Mutating a nanobody against a Frankiaceae acylphosphatase

The site on this acylphosphatase from Frankiaceae posed a mixed chemical problem. A helix displayed acidic side chains among aliphatic ones, and beside it ran a strand with backbone groups available for hydrogen bonding. A binder had to cover the nonpolar surface without leaving the nearby polar groups buried and unpaired. All structures and changes in binding described here were computed, and none was measured.

Target sequence: MPTPPSQSATSATVGGGSAGSVEPIRLTASVFGLVQGVGFRDYVRTKGRRLGLVGSATNRPDGGVDVIAEGPAEGCDALLELLVTGHTPGRTDRVEHAIGPAVGGLAGFVRR

Starting nanobody: EVQLVESGGGLVQPGRSLTLSCAASGFTFGLFVTGWYRQAPGKQRELVAAIVGSRTRYADSVKGRFTISRDNAKNSIYLQMNSLRPEDTALYYCAASSRSSIKLYWGQGTQVTVSS

Structure prediction before any mutation:
């Protein structure tokens, strides 16, 4: 019995059924605004760890912050909500984001 | 081409209600991040309400008075604004993206003016 697709798939089935397990996902985001030097990366690290995610928050040369997070979809969605709504230290002016399959190779949630 | 078109703004008296609508087009997949933001003269743009996946957030200043909703079948986003106050006067922007979008898209805004 194949695994069920998300609501995007048709026909079928699958997969999910029983034995399937939820695969981790990757959130990538770039956050622009007044977000360096205001505790933003530390906040994201703390929230990411609490949400069961691994990843990083890294200062960009242009003053933004790059966020990578991997883990349960619920956790990534919650972190994305904080980022896009600006419920974070400083002032968020713009967020670019994408969600896709996990890539792996991350340990912990770190600030860079 | 992604487009967001807001409607439903206008001039209303304090204490009255207004419903804003946003029609989204050009998204290949359903809406995932959706929200309403506002900008009053001389102020920064601020969040009013957002739905991200199944999660909803409101600005503290509108909790209990405003309700955001989303109709993915119509690719439409709504803001019900009750008990309007003069401080709700602002240009209201719809914002949206899909799960795989590289950016949040914005409409042109619809003006809401609350005045006696």
């Amino acid at each position: 019995m194949p695994t069920p697709p998300s609501q995007s798939a048709t026909s079928a089935t699958v997969g999910g059924g029983s034995a399937g397990s939820v695969e981790p996902i990757r959130l990538t985001a770039s956050v622009f605004g007044l977000v360096q030097g205001v505790g933003f990366r530390d906040y994201v690290r703390t929230k990411g760890r609490r949400l069961g995610l691994v990843g990083s928050a890294t200062n960009r040369p242009d003053g933004g912050v790059d966020v990578i997070a991997e883990g349960p979809a619920e956790g990534c969605d919650a972190l994305l909500e904080l980022l896009v709504t600006g419920h974070t230290p400083g002032r968020t002016d713009r967020v670019e984001h994408a969600i896709g399959p996990a890539v792996g190779g991350l340990a912990g949630f770190v600030r860079r | 081409e992604v487009q967001l078109v807001e409607s439903g703004g206008g001039l209303v008296q304090p204490g009255r209600s207004l419903t804003l609508s946003c029609a989204a087009s050009g998204f290949t997949f359903g809406l995932f991040v959706t929200g309403w933001y506002r900008q009053a003269p001389g102020k920064q743009r601020e969040l009013v309400a957002a739905i991200v996946g199944s999660r909803t957030r409101y600005a503290d200043s509108v909790k209990g008075r405003f309700t955001i909703s989303r109709d993915n079948a119509k690719n439409s986003i709504y803001l019900q604004m009750n008990s309007l106050r003069p401080e709700d006067t602002a240009l209201y922007y719809c914002a949206a993206s899909s799960r795989s979008s590289i950016k949040l898209y914005w409409g042109q805004g619809t003006q809401v003016t609350v005045s006696s």

Residues were numbered sequentially along each chain, without an antibody numbering scheme. In the starting model, binder R55, R57 and R99 formed salt bridges with target E74, E81 and D77, respectively, while binder F32, V33 and V52 covered target L80 and V84. Each candidate was made from the template, meaning the best design so far.

1. For binding to the target, F32H+R99M+S101V+I102R was predicted to be harmful. Binder F32 in CDR1 had rested on target D77 and L80, while R99 in CDR3 had paired with D77 and bonded to the backbone of target I99. The other two positions had only grazed the strand. Methionine cannot form a salt bridge, a plausible cost, but the candidate could not be placed reliably and no mutation was isolated. The starting design remained the template.

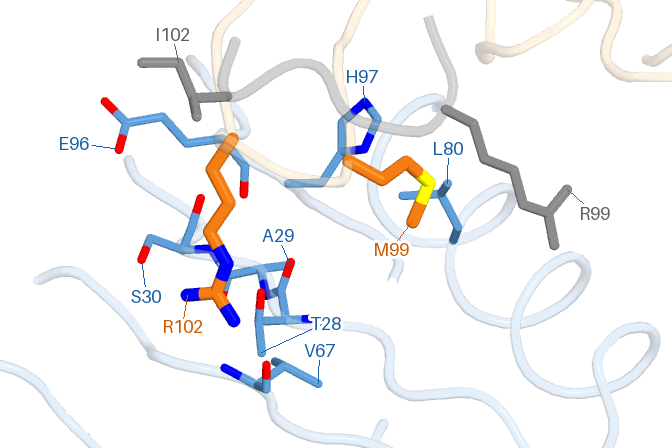
R99M and I102R overlaid on the template's pose near target L80, E96 and H97, with old side chains gray, new ones orange and target residues blue. Here and below, any dashes link polar atoms that lie close in one sampled model; the discussion ignores those that don't recur across predictions.

2. With K103P in the binder, the complex was expected to be less stable. This CDR3 lysine had only brushed target V95 and E96, and the candidate gave no dependable pose. Proline removes a backbone NH and restricts the chain, so the cost may have come from loop geometry. The mutation was dropped.

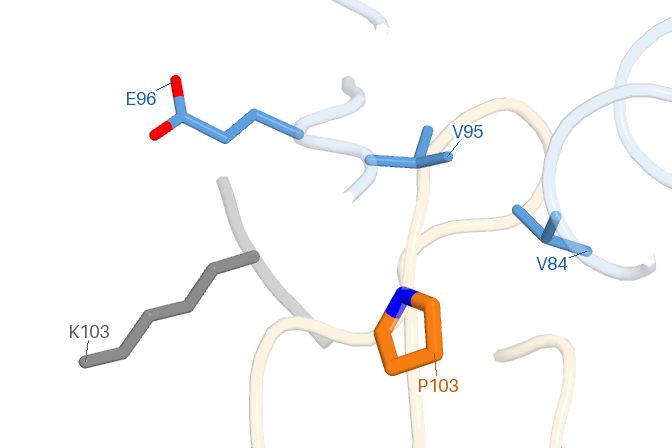
K103P overlaid on the template's pose beside target V84, V95 and E96.

3. The candidate carried R55E, and the predicted outcome was a loss of affinity. Binder R55 in CDR2 had paired with target E74 and lain against A78 and E81. The new contacts were uncertain, but a glutamate there would presumably have been repelled by the acidic helix. Arginine was kept.

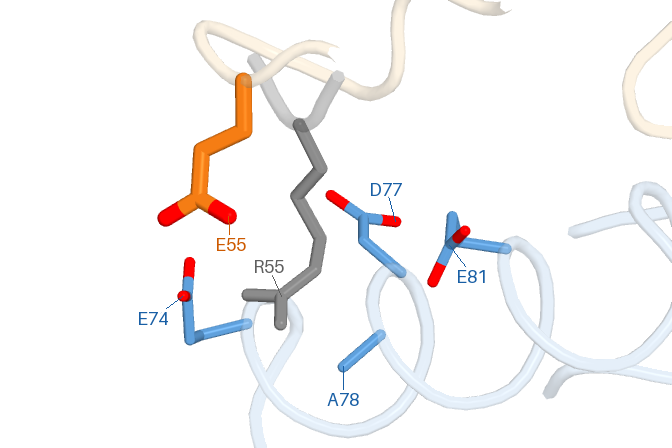
R55E overlaid on the template's pose near target E74, D77, A78 and E81.

4. T28S+F29E+F32Y+S100G was computed to be detrimental to binding. Binder T28 and F29 in CDR1 had made no lasting contact, and S100 in CDR3 had scarcely reached target I99. Only F32 had been well engaged, against target D77 and L80. With no trustworthy model of the new complex, the contacts did not explain the loss. The template stood.

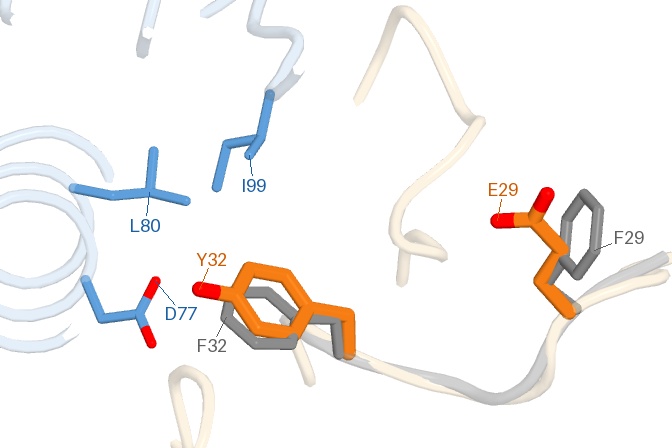
F32Y and F29E overlaid on the template's pose, with target D77, L80 and I99.

5. Once the binder acquired V33T, the modelled complex was less stable. This CDR1 valine had sat against target V84 and H97. Threonine has nearly the same shape but replaces a methyl with a hydroxyl, so the result suggested a preference for a nonpolar side chain, although the new pose was uncertain. Valine stayed.

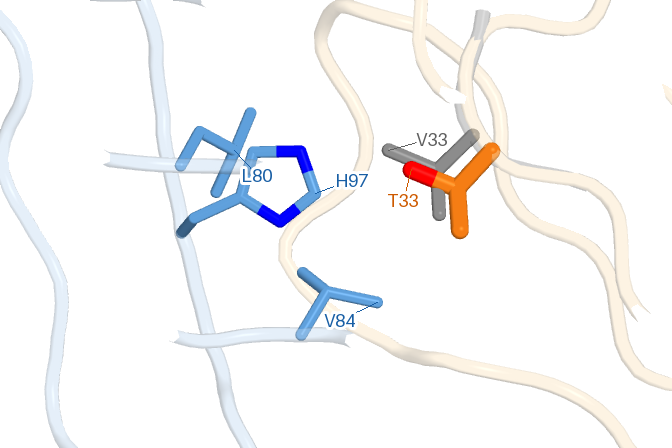
V33T with target L80, V84 and H97.

6. For K103V, the prediction was a loss of affinity. The lysine's faint contacts with target V95 and E96 offered little explanation, and the valine's could not be established. As with proline, a more constrained residue may have suited this part of CDR3 poorly. The template was unchanged.

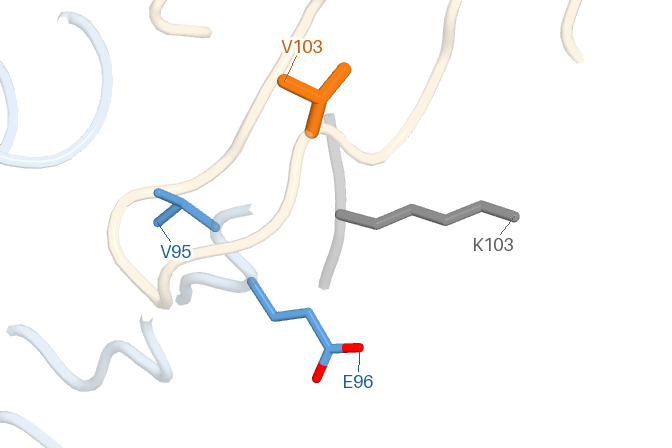
K103V overlaid on the template's pose beside target V95 and E96.

7. For target binding, F32Y+R55Y+S100R+L104I was predicted to be unfavorable. Binder F32 and R55 had both engaged the helix, whereas S100 and L104 in CDR3 had only skimmed target I99 and V95. Exchanging a flexible cation for a rigid ring near target E74 and E81 may have hurt, but no reliable pose emerged to separate the four effects. None was kept.

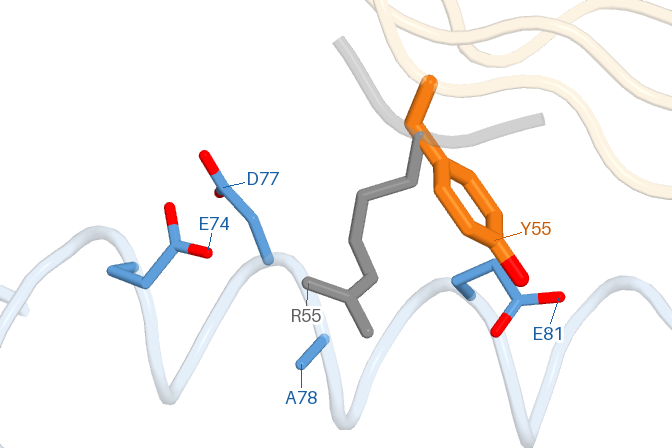
R55Y overlaid on the template's pose near target E74, D77, A78 and E81.

8. With R57Y, the complex was expected to lose stability. Binder R57 in CDR2 had stretched across target E81, T85 and H87 and formed a salt bridge with E81. The tyrosine's placement was unresolved, but a neutral ring probably could not supply the same combination of reach and charge. The template retained R57.

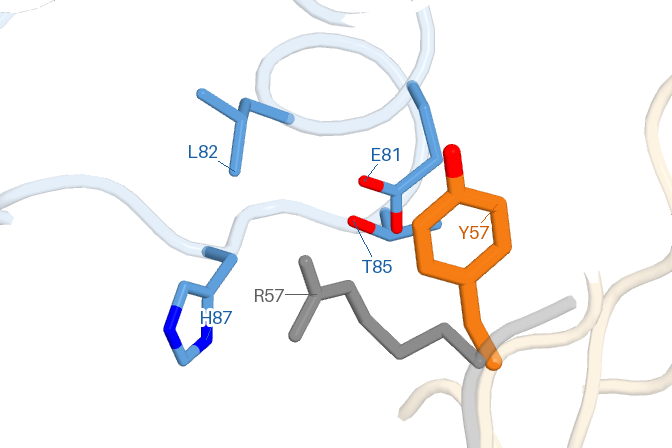
R57Y overlaid on the template's pose among target E81, L82, T85 and H87.

9. The candidate was A50Y+S98R+S100T+S101T, and its predicted affinity fell. Binder A50 in CDR2 had lightly touched target T85, and the three CDR3 serines had lightly touched the strand from target H97 to I99. Every replacement was larger, so crowding was possible, though no credible pose was available to show it. The candidate was set aside.

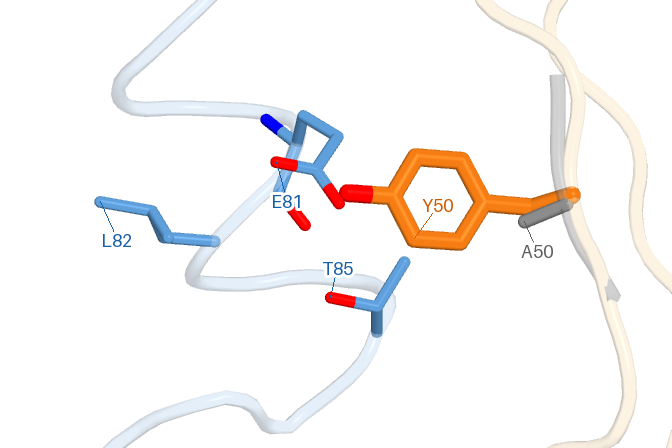
A50Y overlaid on the template's pose near target E81, L82 and T85.

10. A50V+R57S+R99F+S101R was computed to harm binding. Binder A50 and S101 had been marginal contacts, but R57 and R99 had supplied the salt bridges to target E81 and D77. Losing both was a likely cost that the new arginine apparently did not repay. The candidate's pose was undetermined, and the template stood.

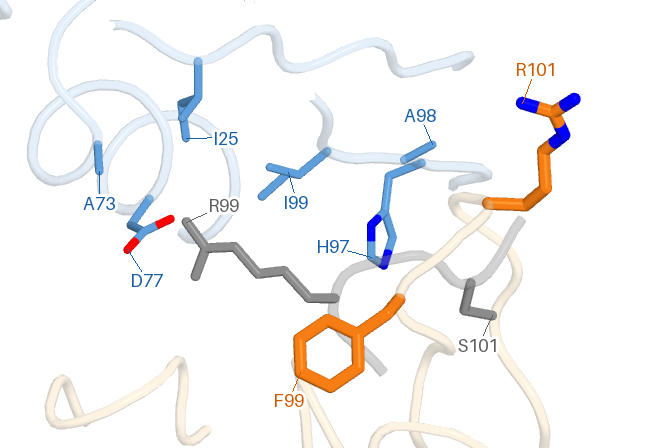
R99F and S101R overlaid on the template's pose near target D77, H97, A98 and I99.

11. With I102Y in the binder, the modelled complex was about as stable as before. The CDR3 isoleucine had only grazed target E96 and H97, whereas the tyrosine made a main-chain hydrogen bond with the backbone of H97. Elsewhere, binder V52 lost contact with target L80, and binder R55 lost its salt bridge to target E74. Gain and losses may have cancelled, and the mutation was not adopted.

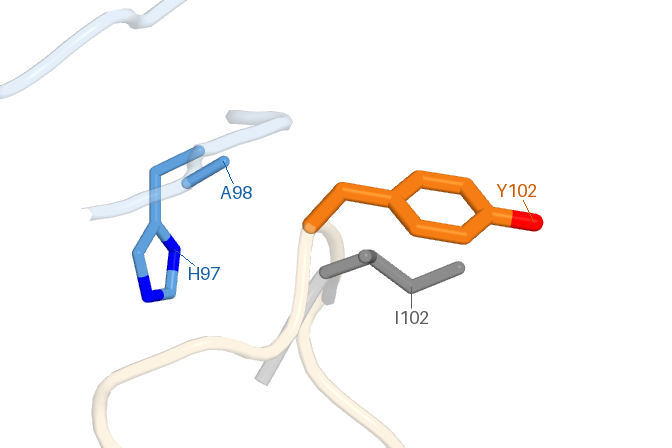
I102Y beside target H97 and A98.

12. For S97E+S100T+I102Q+K103G, the predicted outcome was weaker binding. Binder S97 had hydrogen-bonded to target H97, while the other three CDR3 residues had made only glancing contacts with the strand. An added carboxylate near an acidic surface, or a loop loosened by glycine, could have been responsible, but the complex was too uncertain to tell. Nothing was carried forward.

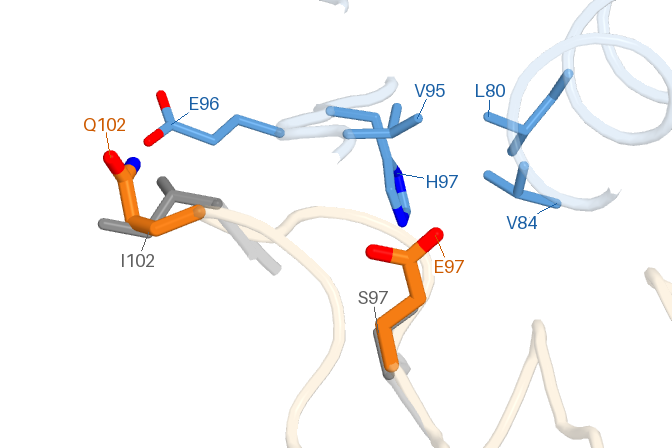
S97E and I102Q overlaid on the template's pose near target L80, V84, E96 and H97.

13. For binding to the target, F32Y+G53S+I102V+K103N was predicted to be beneficial. Binder Y32 kept the phenylalanine's contacts with target D77 and L80, reached H97 and I99, and added a hydrogen bond to D77. In CDR2, binder S53 also bonded to D77, where glycine had made no steady contact. Binder V102 lay against target E96 and paired with the backbone of H97, while N103 only brushed E96. Binder V52 gained contact with D77, and the bridge from R55 to target E74 disappeared.

Giving the target carboxylate two hydroxyl partners was an attractive explanation. However, F32Y had also appeared in two losing candidates, and no mutation could be credited alone. This candidate became the template.

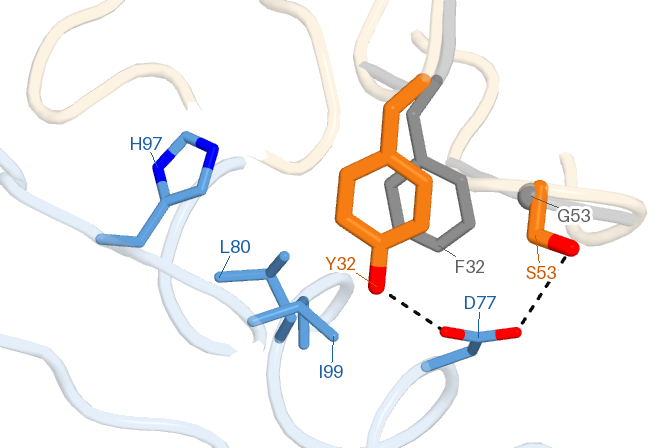
F32Y and G53S with target D77, L80, H97 and I99, the old binder overlaid on the new pose.

14. Once the binder acquired F29E+V33I+T34A+V102I, the complex was expected to be far more stable. Binder positions 29 and 34 in CDR1 had no lasting target contact before or after, and I33, like the template's valine, touched the target only lightly. Restoring isoleucine at binder position 102 left faint contacts with target H97 and A98, and the backbone bond to H97 passed to binder N103. Framework Q44 gained contact with target R91, as did binder R55 with target E81. Binder V52 left target D77 and L80, and binder S97 lost its bond to target H97.

These scattered changes suggested that the nanobody had settled differently on the site, but they did not explain so large a gain. All four mutations entered the template.

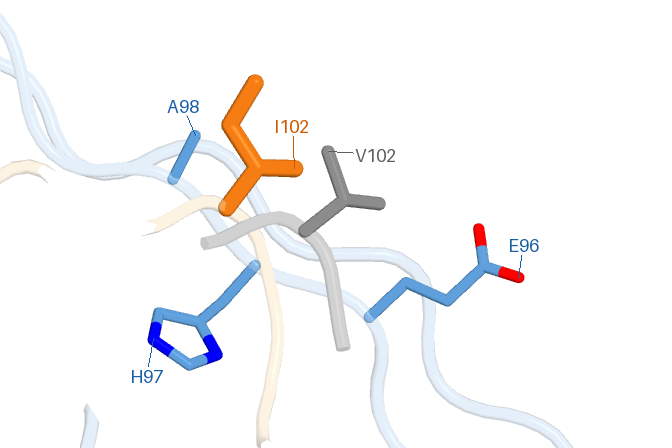
V102I beside target E96, H97 and A98.

15. The candidate carried I33L+R55V+R57K+L104Y, and the predicted outcome was a large loss of affinity. Binder I33 had skimmed target L80 and H97, R55 had rested on target A78 and E81, and L104 had come to lie against target H97. Binder R57 had still spanned target E81, T85 and H87. Lysine keeps the charge but lacks arginine's broad guanidinium group, and valine is much shorter than arginine, so the hold on the helix may have suffered. No dependable pose was obtained and no cause was isolated. The template was retained.

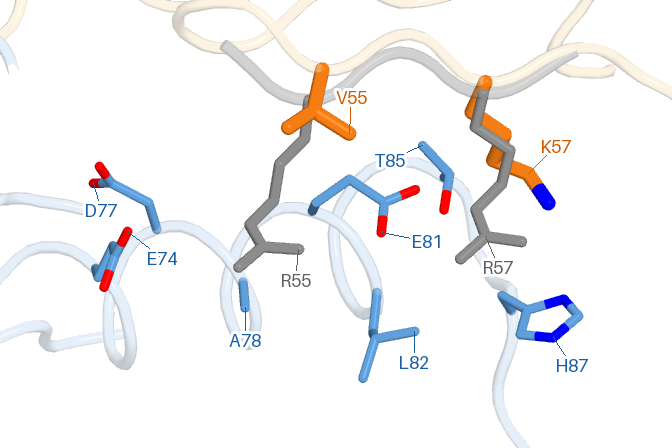
R57K and R55V overlaid on the template's pose near target A78, E81, T85 and H87.

16. I102N was computed to benefit binding. The CDR3 isoleucine had hardly reached target H97 and A98, whereas asparagine settled against A98. Binder R55 meanwhile lost its contact with target E81. A polar side chain may have fitted this edge of the interface more easily, although the small change in contacts left the reason uncertain. The mutation was kept.

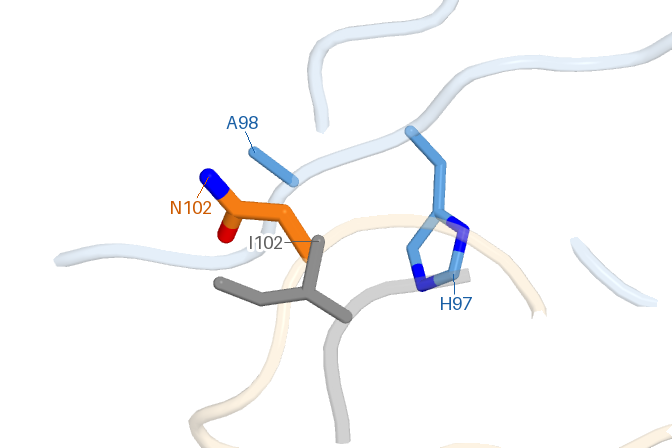
I102N beside target H97 and A98.

Candidate 16 was the best design overall, with predicted binding far better than that of the starting nanobody and a confidently modelled interface. Relative to the start, it carried F29E+F32Y+V33I+T34A+G53S+I102N+K103N.

Final nanobody: EVQLVESGGGLVQPGRSLTLSCAASGFTEGLYIAGWYRQAPGKQRELVAAIVSSRTRYADSVKGRFTISRDNAKNSIYLQMNSLRPEDTALYYCAASSRSSNNLYWGQGTQVTVSS

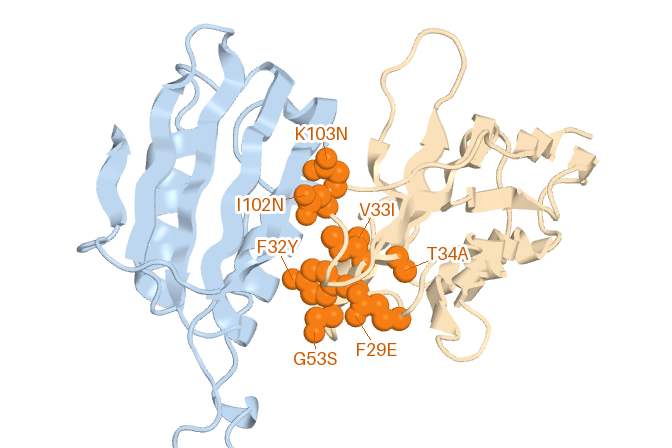
The whole final complex, with the target pale blue, the binder pale orange and side chains that differ from the start as orange spheres.

Along the target's acidic helix, the predictions favored cations and hydrogen-bond donors. Target D77 was met by binder Y32, S53 and R99, and target E81 by binder R57, which also bonded to target H87. The adjoining surface suited aromatic and aliphatic cover, with binder Y32 and I33 over target L80 and framework L47 over target T85. Along the strand, the favored design used backbone pairing from binder N103 to target H97, with asparagine preferred to isoleucine at binder position 102. Framework Y37 and R45 bonded to the backbones of target V84 and D93, and framework Q44 to target R91, though these binder positions were never varied.

The predictions argued against an acid at binder position 55, a polar threonine at 33, and proline or valine at 103. They also favored keeping arginine at 55, 57 and 99, since every candidate that replaced one fared worse, although R99 was changed only alongside other mutations.